A phenylalanine in a surface loop presented both its ring and its backbone to the binder, close to a helix bearing hydrophobic and acidic side chains. This site belonged to the target, a bacterial ABC transporter ATPase, and the starting design was a helical minibinder of 63 residues.

Target sequence: MNVDTENTTPAFTFDMAAHLPEDFSGSSKVWVYQADRIFTVSEALELEKVFEDFINSWKSHGEPVKGFAGLFFGRFIILMADETETKVGGCSTDSSVAMIREIQKRYNTNLLNRQDLAFFIKGKPEVIPMQQLPYAVQHRFVQPSTLYFNNSITTKKDLLENWVVPAENSWLKRYFV

Starting binder sequence: MSLTLQKLHEKFKNVDSFDEKLEVIRSFSKEQQKYIFRKLALITAGDPEAQKIVEELKKDLEK

Co-folded model of the target and the binder:
């Protein structure tokens, strides 16, 4: 007999397109960096300036990159480049990684750990180490309908369509037998 | 970056309480408040203080 809270996850109705630049092609390249903690409001506001400064100076082979950077749900830094006119190369990729490392140092956070899985739980993106996922499923902290942040997407189109999905509609479905 | 968020950040440095922060937001135009609401709701997910501010701002904007 289950006497705990309702086994519900609200349907995800977030309009991702409203928070991305409209004039970027669907094939625009995307990088998702997941922080190991949620940024405070003050930190989030500071990051907006960091992103603006980076994007305004972002270049590939001397040419400006058509770029976007933003913080999402207090945990995810999303970087995007529209490659219609200027391709992102090694040097421009290095400068974006340098920005990420500067943010890590300034805010004492890890943005490069790929072992933590993020889920939308009680209105926020909570992380669970991959090795703890079976325990989390067994104890119903994660359920098949729980929204999962699939950070493996690489284009604007995929970000819009496939980033936040029910866990059962991802590679995690094998954990819900 | 929105100049609105830069101004919000500068004003937030000078206040600490929930009521003071809410009054700072209320000093912006209604269109700026709608933008602030959308942005804070997005970037502060799960922060209890931020959620309280977002909830009060939502009530103001629904009038």
């Amino acid at each position: 007999m289950n006497v705990d809270t309702e086994n519900t996850t609200p349907a995800f109705t977030f309009d991702m397109a409203a928070h991305l630049p409209e004039d970027f092609s669907g094939s625009s390249k995307v990088w998702v960096y997941q922080a190991d903690r949620i940024f405070t409001v003050s930190e989030a506001l500071e990051l907006e300036k960091v992103f603006e400064d980076f994007i305004n100076s972002w270049k590939s082979h001397g040419e400006p990159v058509k770029g976007f950077a933003g913080l999402f749900f207090g945990r995810f830094i999303i970087l995007m480049a529209d490659e219609t006119e200027t391709k992102v190369g090694g040097c421009s990729t290095d400068s974006s990684v340098a920005m990420i490392r500067e943010i890590q140092k300034r805010y004492n956070t890890n943005l490069l750990n790929r072992q933590d899985l993020a889920f939308f739980i009680k209105g926020k993106p909570e992380v669970i180490p991959m090795q703890q996922l079976p325990y989390a499923v067994q104890h119903r902290f994660v359920q098949p309908s729980t929204l999962y942040f699939n950070n493996s997407i690489t284009t604007k189109k995929d970000l819009l369509e496939n980033w936040v999905v029910p866990a059962e509609n991802s590679w995690l479905k094998r954990y819900f037998v | 970056m929105s100049l609105t968020l830069q101004k919000l950040h500068e004003k937030f440095k000078n206040v600490d309480s929930f009521d003071e922060k809410l009054e700072v937001i209320r000093s912006f135009s209604k269109e700026q408040q709608k933008y602030i609401f959308r942005k804070l709701a997005l970037i502060t997910a799960g922060d209890p203080e931020a959620q309280k501010i977002v909830e009060e701002l939502k009530k103001d904007l629904e009038k």

All structures and outcomes here came from computation, and no affinity was measured. Each variant was built on the best design so far, the incumbent, and compared with it.

At the start, the binder's first helix lay along the target helix carrying V41, L45 and E48. The end of its third helix and the following loop met the target's loop phenylalanine, F73, and nearby residues.

The first variant was L5Y, and its predicted binding trailed that of the incumbent. L5, in the binder's first helix, had rested against target L45 and E48. With tyrosine there, the complex could not be modelled reliably. A rigid aromatic ring may have fitted poorly where the smaller, branched leucine had sat.

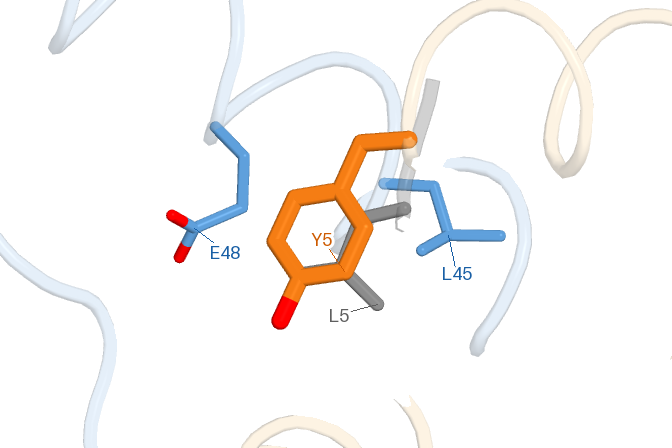
L5Y is shown beside target L45 and E48, with the old side chain gray, the new one orange and target residues blue, as in all the close-ups. In every panel, a dashed line is a polar contact in that particular model; the text follows the consensus of the predictions, so the two can differ.

L8M had no appreciable effect on predicted binding. Leucine and methionine at this first-helix position both lay against target L45, suggesting that either hydrophobic shape could cover it. The incumbent kept L8.

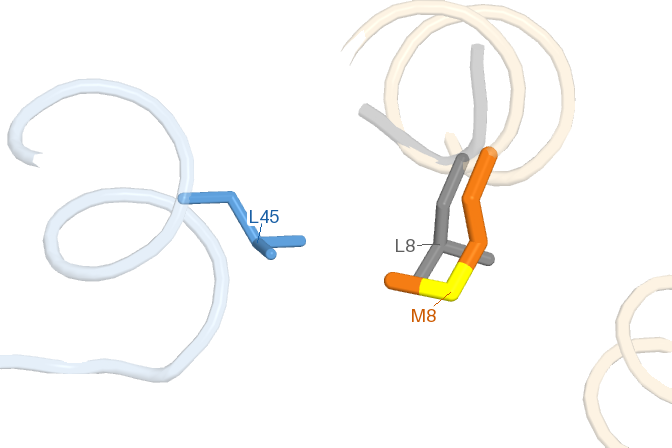
L8M is shown with target L45.

With K39H, predicted affinity was compromised. K39, in the binder's third helix, had formed a salt bridge with target E48, and the variant had no dependable placement. Histidine is shorter than lysine and mostly uncharged at neutral pH, so it was probably a poor partner for the carboxylate.

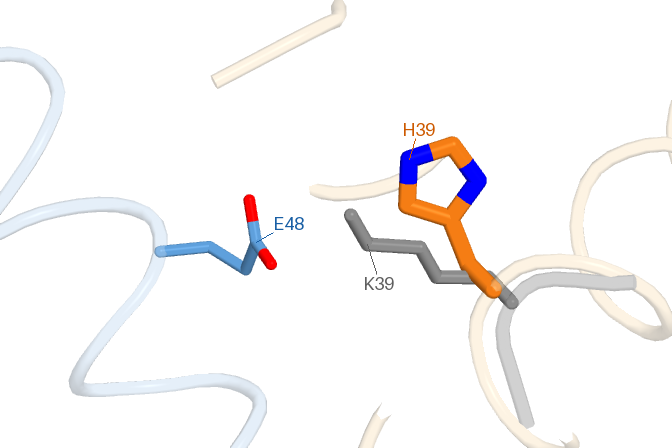
K39H is shown with target E48.

L5F, Q6E and A50E together sent predicted binding down relative to the incumbent. Binder L5 had contacted target L45 and E48, while Q6 only grazed target K49 and E52, and A50, in the fourth helix, only brushed target V41. The variant's position on the target was uncertain. Either the ring or the added negative charge near an acidic helix could have been responsible.

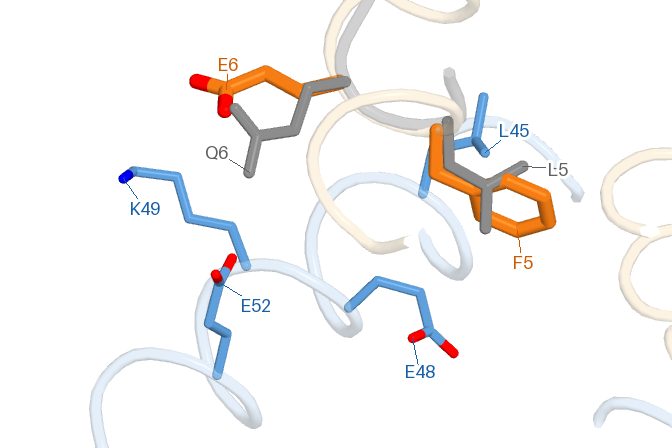
L5F and Q6E are shown with target L45, E48, K49 and E52.

The combination of L5Y, L40W and G46F was predicted to reduce affinity. Binder L40, in the third helix, had been at the fringe of target V41, and G46, in the loop, at the fringe of target G123 and K124. No trustworthy complex emerged with the aromatic replacements. Since L5Y had already lost on its own, little could be learned about the other two changes.

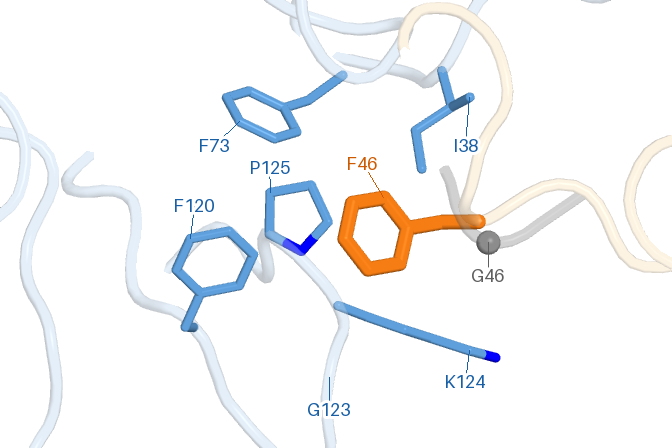
G46F is shown with target I38, F73, F120, G123, K124 and P125.

For F12L, I43E and A45I together, the prediction was weaker binding. Binder F12 had covered target V41, and A45 had touched target F73. Binder I43 had nestled against target A44 and L71, with a backbone hydrogen bond to G74. The variant could not be placed with confidence. A carboxylate in that hydrophobic spot near target E48 was a plausible cause, though it was not tested separately.

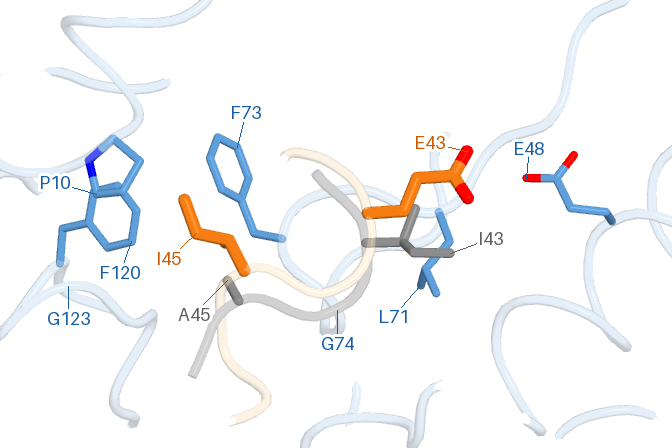
I43E and A45I are shown with target P10, E48, L71, F73, G74, F120 and G123.

Predicted binding by the L42I variant far surpassed that of the incumbent. L42, near the end of the binder's third helix, had contacted target F14, H19 and F72 and made a backbone hydrogen bond with F73. Isoleucine kept that bond and the H19 and F72 contacts, and traded F14 for packing against F73. Elsewhere, binder R38 lost its hydrogen bond to the backbone of target A18. Branching closer to the backbone may have suited this aromatic cluster, although the contacts alone hardly explained so large a gain. L42I was carried forward.

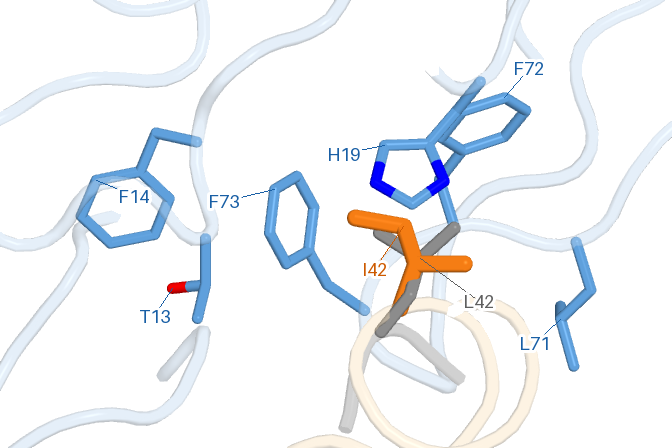
L42I is shown with target T13, F14, H19, L71, F72 and F73.

A45P weakened predicted binding. Proline in the binder's loop touched target F73 as alanine had, and binder D47 gained contact with target T40. However, binder S2 lost a hydrogen bond to target E52, and L5 came away from target L45. Proline's constrained backbone may have shifted the binder enough to loosen its first helix.

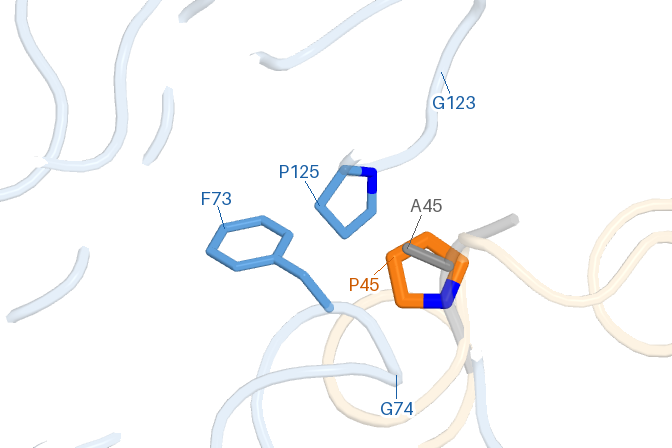
A45P is shown with target F73, G74, G123 and P125.

With H9N, predicted affinity improved. H9, in the binder's first helix, had hydrogen-bonded to target S42 and lain against L45 and E46. Asparagine retained the S42 bond and the L45 contact but no longer reached E46. Binder K39 gained packing against target E48, while Q6 lost a hydrogen bond to target E52. The compact amide may have let the helices settle together while still satisfying the serine. This variant became the incumbent.

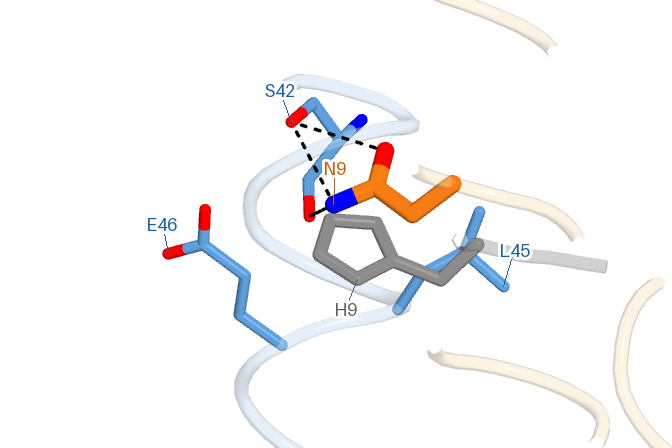
H9N is shown with target S42, L45 and E46.

The reversion I42L took predicted binding sharply down from the incumbent. Leucine added contact with target F14 and kept H19, F72 and the backbone bond with F73, but binder G46 lost its own backbone hydrogen bond to F73. The preference for isoleucine had now appeared in both directions, perhaps because it positioned the following loop better.

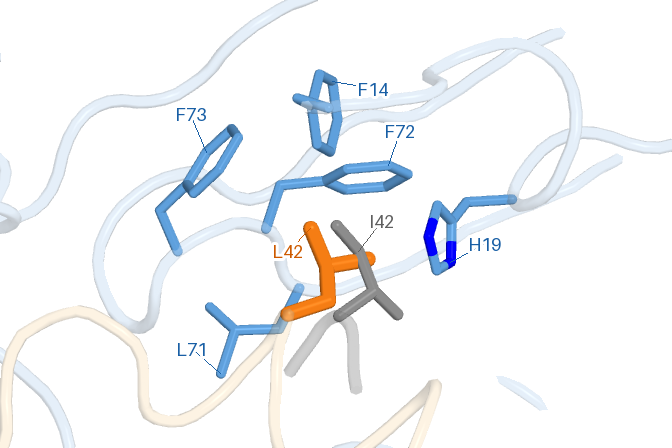
I42L is shown with target F14, H19, L71, F72 and F73.

S2V, R38H and I43M were jointly predicted to enhance affinity. At the start of the binder's first helix, valine gave up serine's hydrogen bond to target E52 but lay against both K49 and E52. In the third helix, R38 had only skimmed target A18 and H19, whereas histidine hydrogen-bonded to the A18 backbone and rested against H19. M43 preserved isoleucine's contacts with target A44, E48 and L71 and its backbone bond to G74. Binder P48 also gained contact with target K124. No single change could be credited, and all three entered the incumbent.

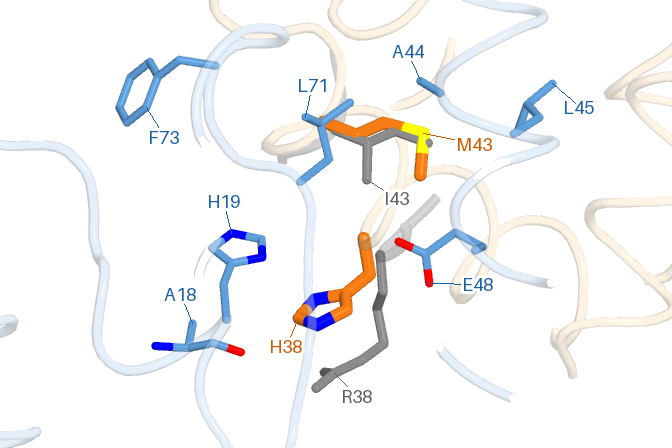
I43M and R38H are shown with target A18, H19, A44, L45, E48, L71 and F73.

F12D was expected to weaken binding greatly. The ring of F12, in the binder's first helix, had covered target V41, and with aspartate the model found no convincing arrangement. A small charged group was presumably unable to replace that hydrophobic cover.

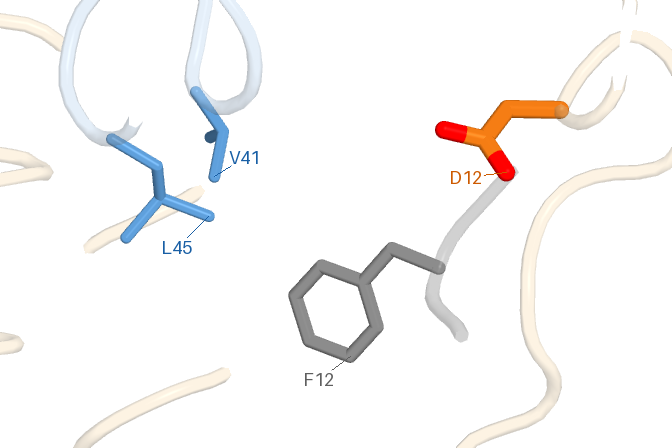
F12D is shown with target V41 and L45, the variant laid onto the earlier design's pose.

Predicted binding by the D47S variant fell far behind that of the incumbent. D47, in the binder's loop, had been only marginally in contact with target V41 and G123. Serine still grazed V41, and neighbouring binder P48 lost its contact with target K124. These small differences did not explain the size of the drop. Aspartate often caps the start of a helix, so it may have helped position the binder's fourth helix in a way serine did not.

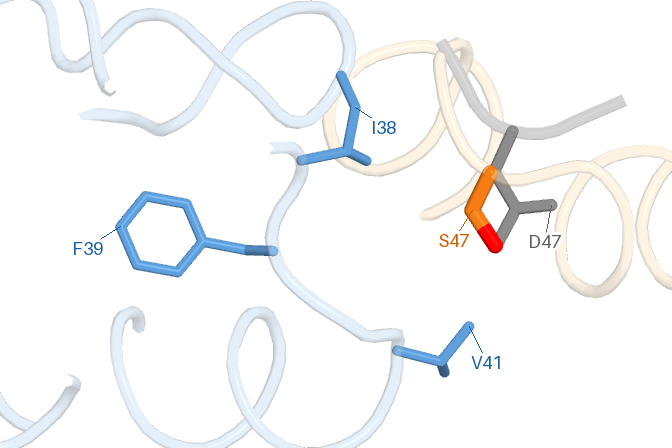
D47S is shown with target I38, F39 and V41.

L5P severely weakened predicted binding. Leucine's fit against target L45 and E48 gave way to a complex that could not be modelled with any certainty. Proline lacks both leucine's reach and a backbone amide hydrogen, so it probably removed packing and disturbed the binder's first helix as well.

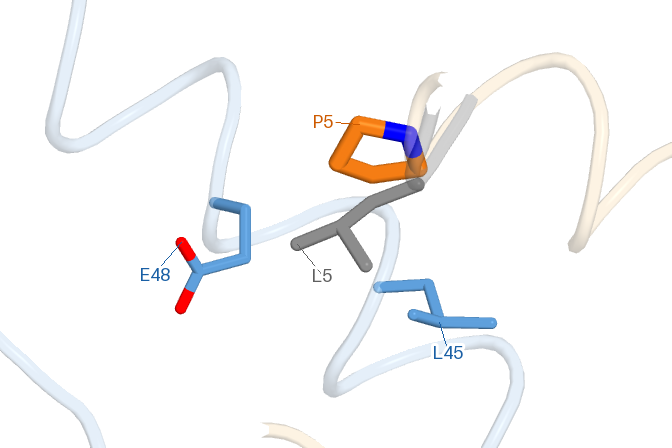
L5P is shown with target L45 and E48.

With H38Q, M43Y and A45L together, predicted affinity was heavily compromised. Q38 lost histidine's bond to target A18 and scarcely reached H19. Y43 kept methionine's packing partners and added target L45 and a hydrogen bond to E48, but lost the backbone bond to G74. The new leucine in the binder's loop still touched target F73. Elsewhere, binder F12 left target V41, I42 stopped packing against F73, and G46 lost its backbone bond to F73. The larger side chains may have pried the binder off the target loop, though the changes could not be separated.

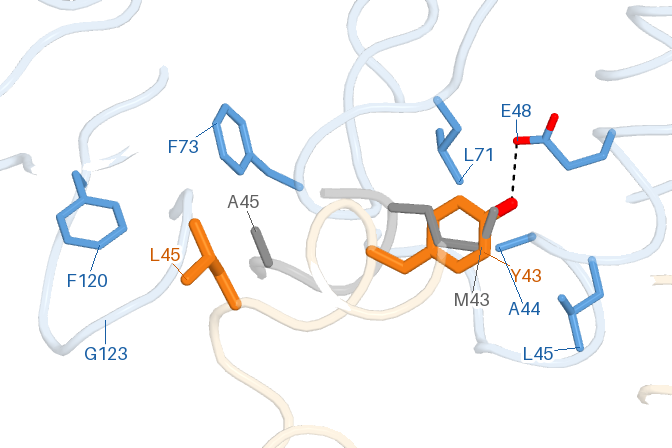
M43Y and A45L are shown with target A44, L45, E48, L71, F73, F120 and G123.

K39V put predicted binding well below the incumbent's. Binder K39 had both lain against target E48 and paired with its charge, and the valine variant yielded no reliable complex. Together with K39H, this suggested that the position needed length and a positive charge.

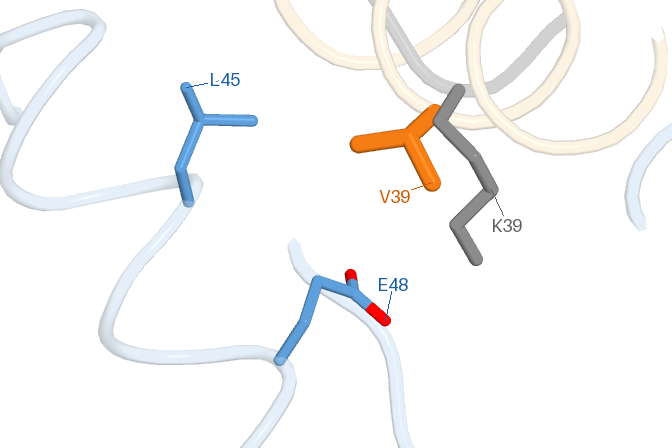
K39V is shown with target L45 and E48.

I42F was predicted to be strongly affinity-reducing. Phenylalanine retained isoleucine's contacts, by now target F14, H19, F72 and F73, along with the backbone bond, and also reached the target's own F12. Yet binder H38 lost its bond to target A18, K39 its packing on E48, and M43 its contact with L71. The ring seemed to gain its extra contact by displacing its neighbours in the third helix.

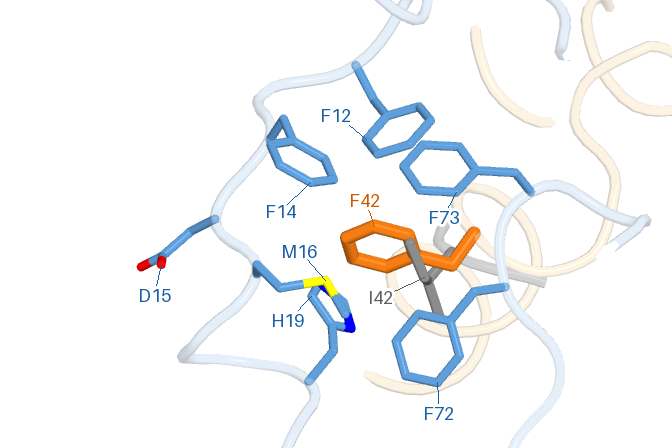
I42F is shown with target F12, F14, D15, M16, H19, F72 and F73.

L5F, this time alone, was expected to weaken binding substantially. Phenylalanine touched target L45 and E48 just as leucine had, but binder K39 no longer packed against E48. As with tyrosine, the ring may have been too bulky beside the glutamate that binder positions 5 and 39 shared.

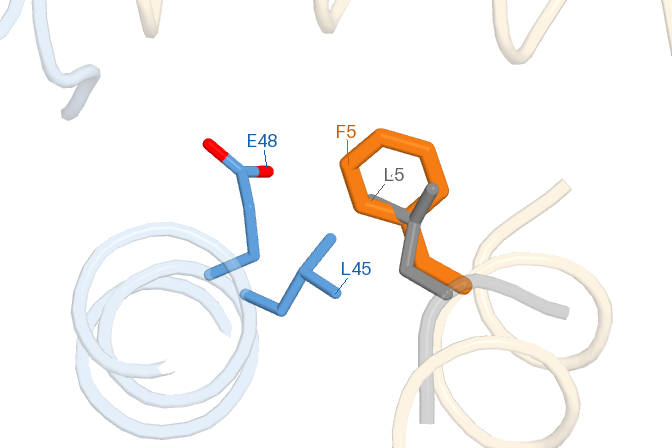
L5F is shown with target L45 and E48.

Predicted binding by the P48L variant trailed the incumbent's by a wide margin. P48, at the start of the binder's fourth helix, had leaned on target K124, whereas leucine made no lasting contact with the target. Binder H38 gained a hydrogen bond to target H19, but G46 lost its backbone bond to F73. Proline's rigidity may have held the preceding loop in place.

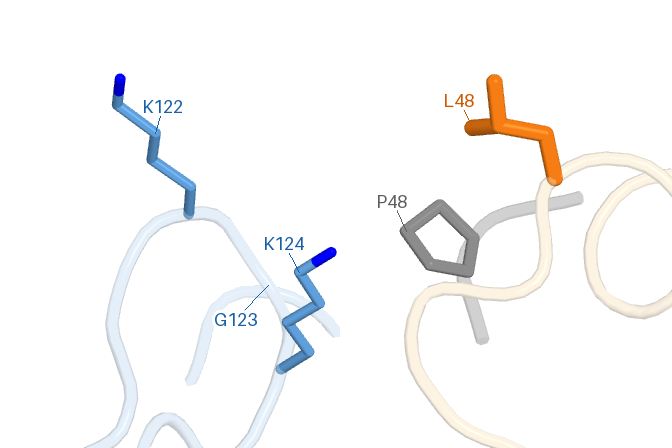
P48L is shown with target K122, G123 and K124.

The best design overall carried S2V, H9N, R38H, L42I and I43M. Its predicted binding was far better than the starting design's, and its interface was modelled with confidence.

Final binder sequence: MVLTLQKLNEKFKNVDSFDEKLEVIRSFSKEQQKYIFHKLAIMTAGDPEAQKIVEELKKDLEK

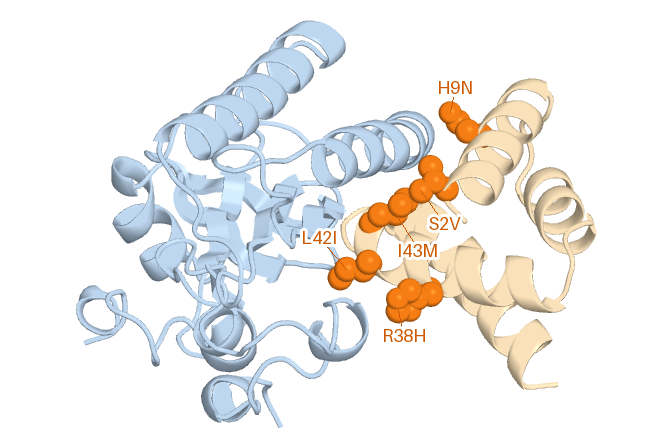
The final complex is shown with the target pale blue, the binder pale orange and side chains that differ from the start as orange spheres.

Along the target's helix, the predictions favored leucine at binder position 5, leucine or methionine at 8 and phenylalanine at 12, covering target L45 and V41. They also favored a compact hydrogen-bonding asparagine at 9 for target S42, and lysine at 39 to pair with target E48.

Around target F73, they favored isoleucine at binder position 42, alanine at 45, and backbone hydrogen bonds from binder positions 42, 43 and 46 to target F73 and G74. Binder D47 and P48 were worth keeping despite their modest contacts. Valine at 2, histidine at 38 and methionine at 43 were supported only as a set.

The predictions disfavored aromatic rings at binder positions 5 and 42, leucine at 42, proline at 5 or 45, aspartate at 12, and shorter, uncharged residues at 39. Added local contacts did not help when they came at the expense of neighbouring packing or the backbone bonds to the target's loop.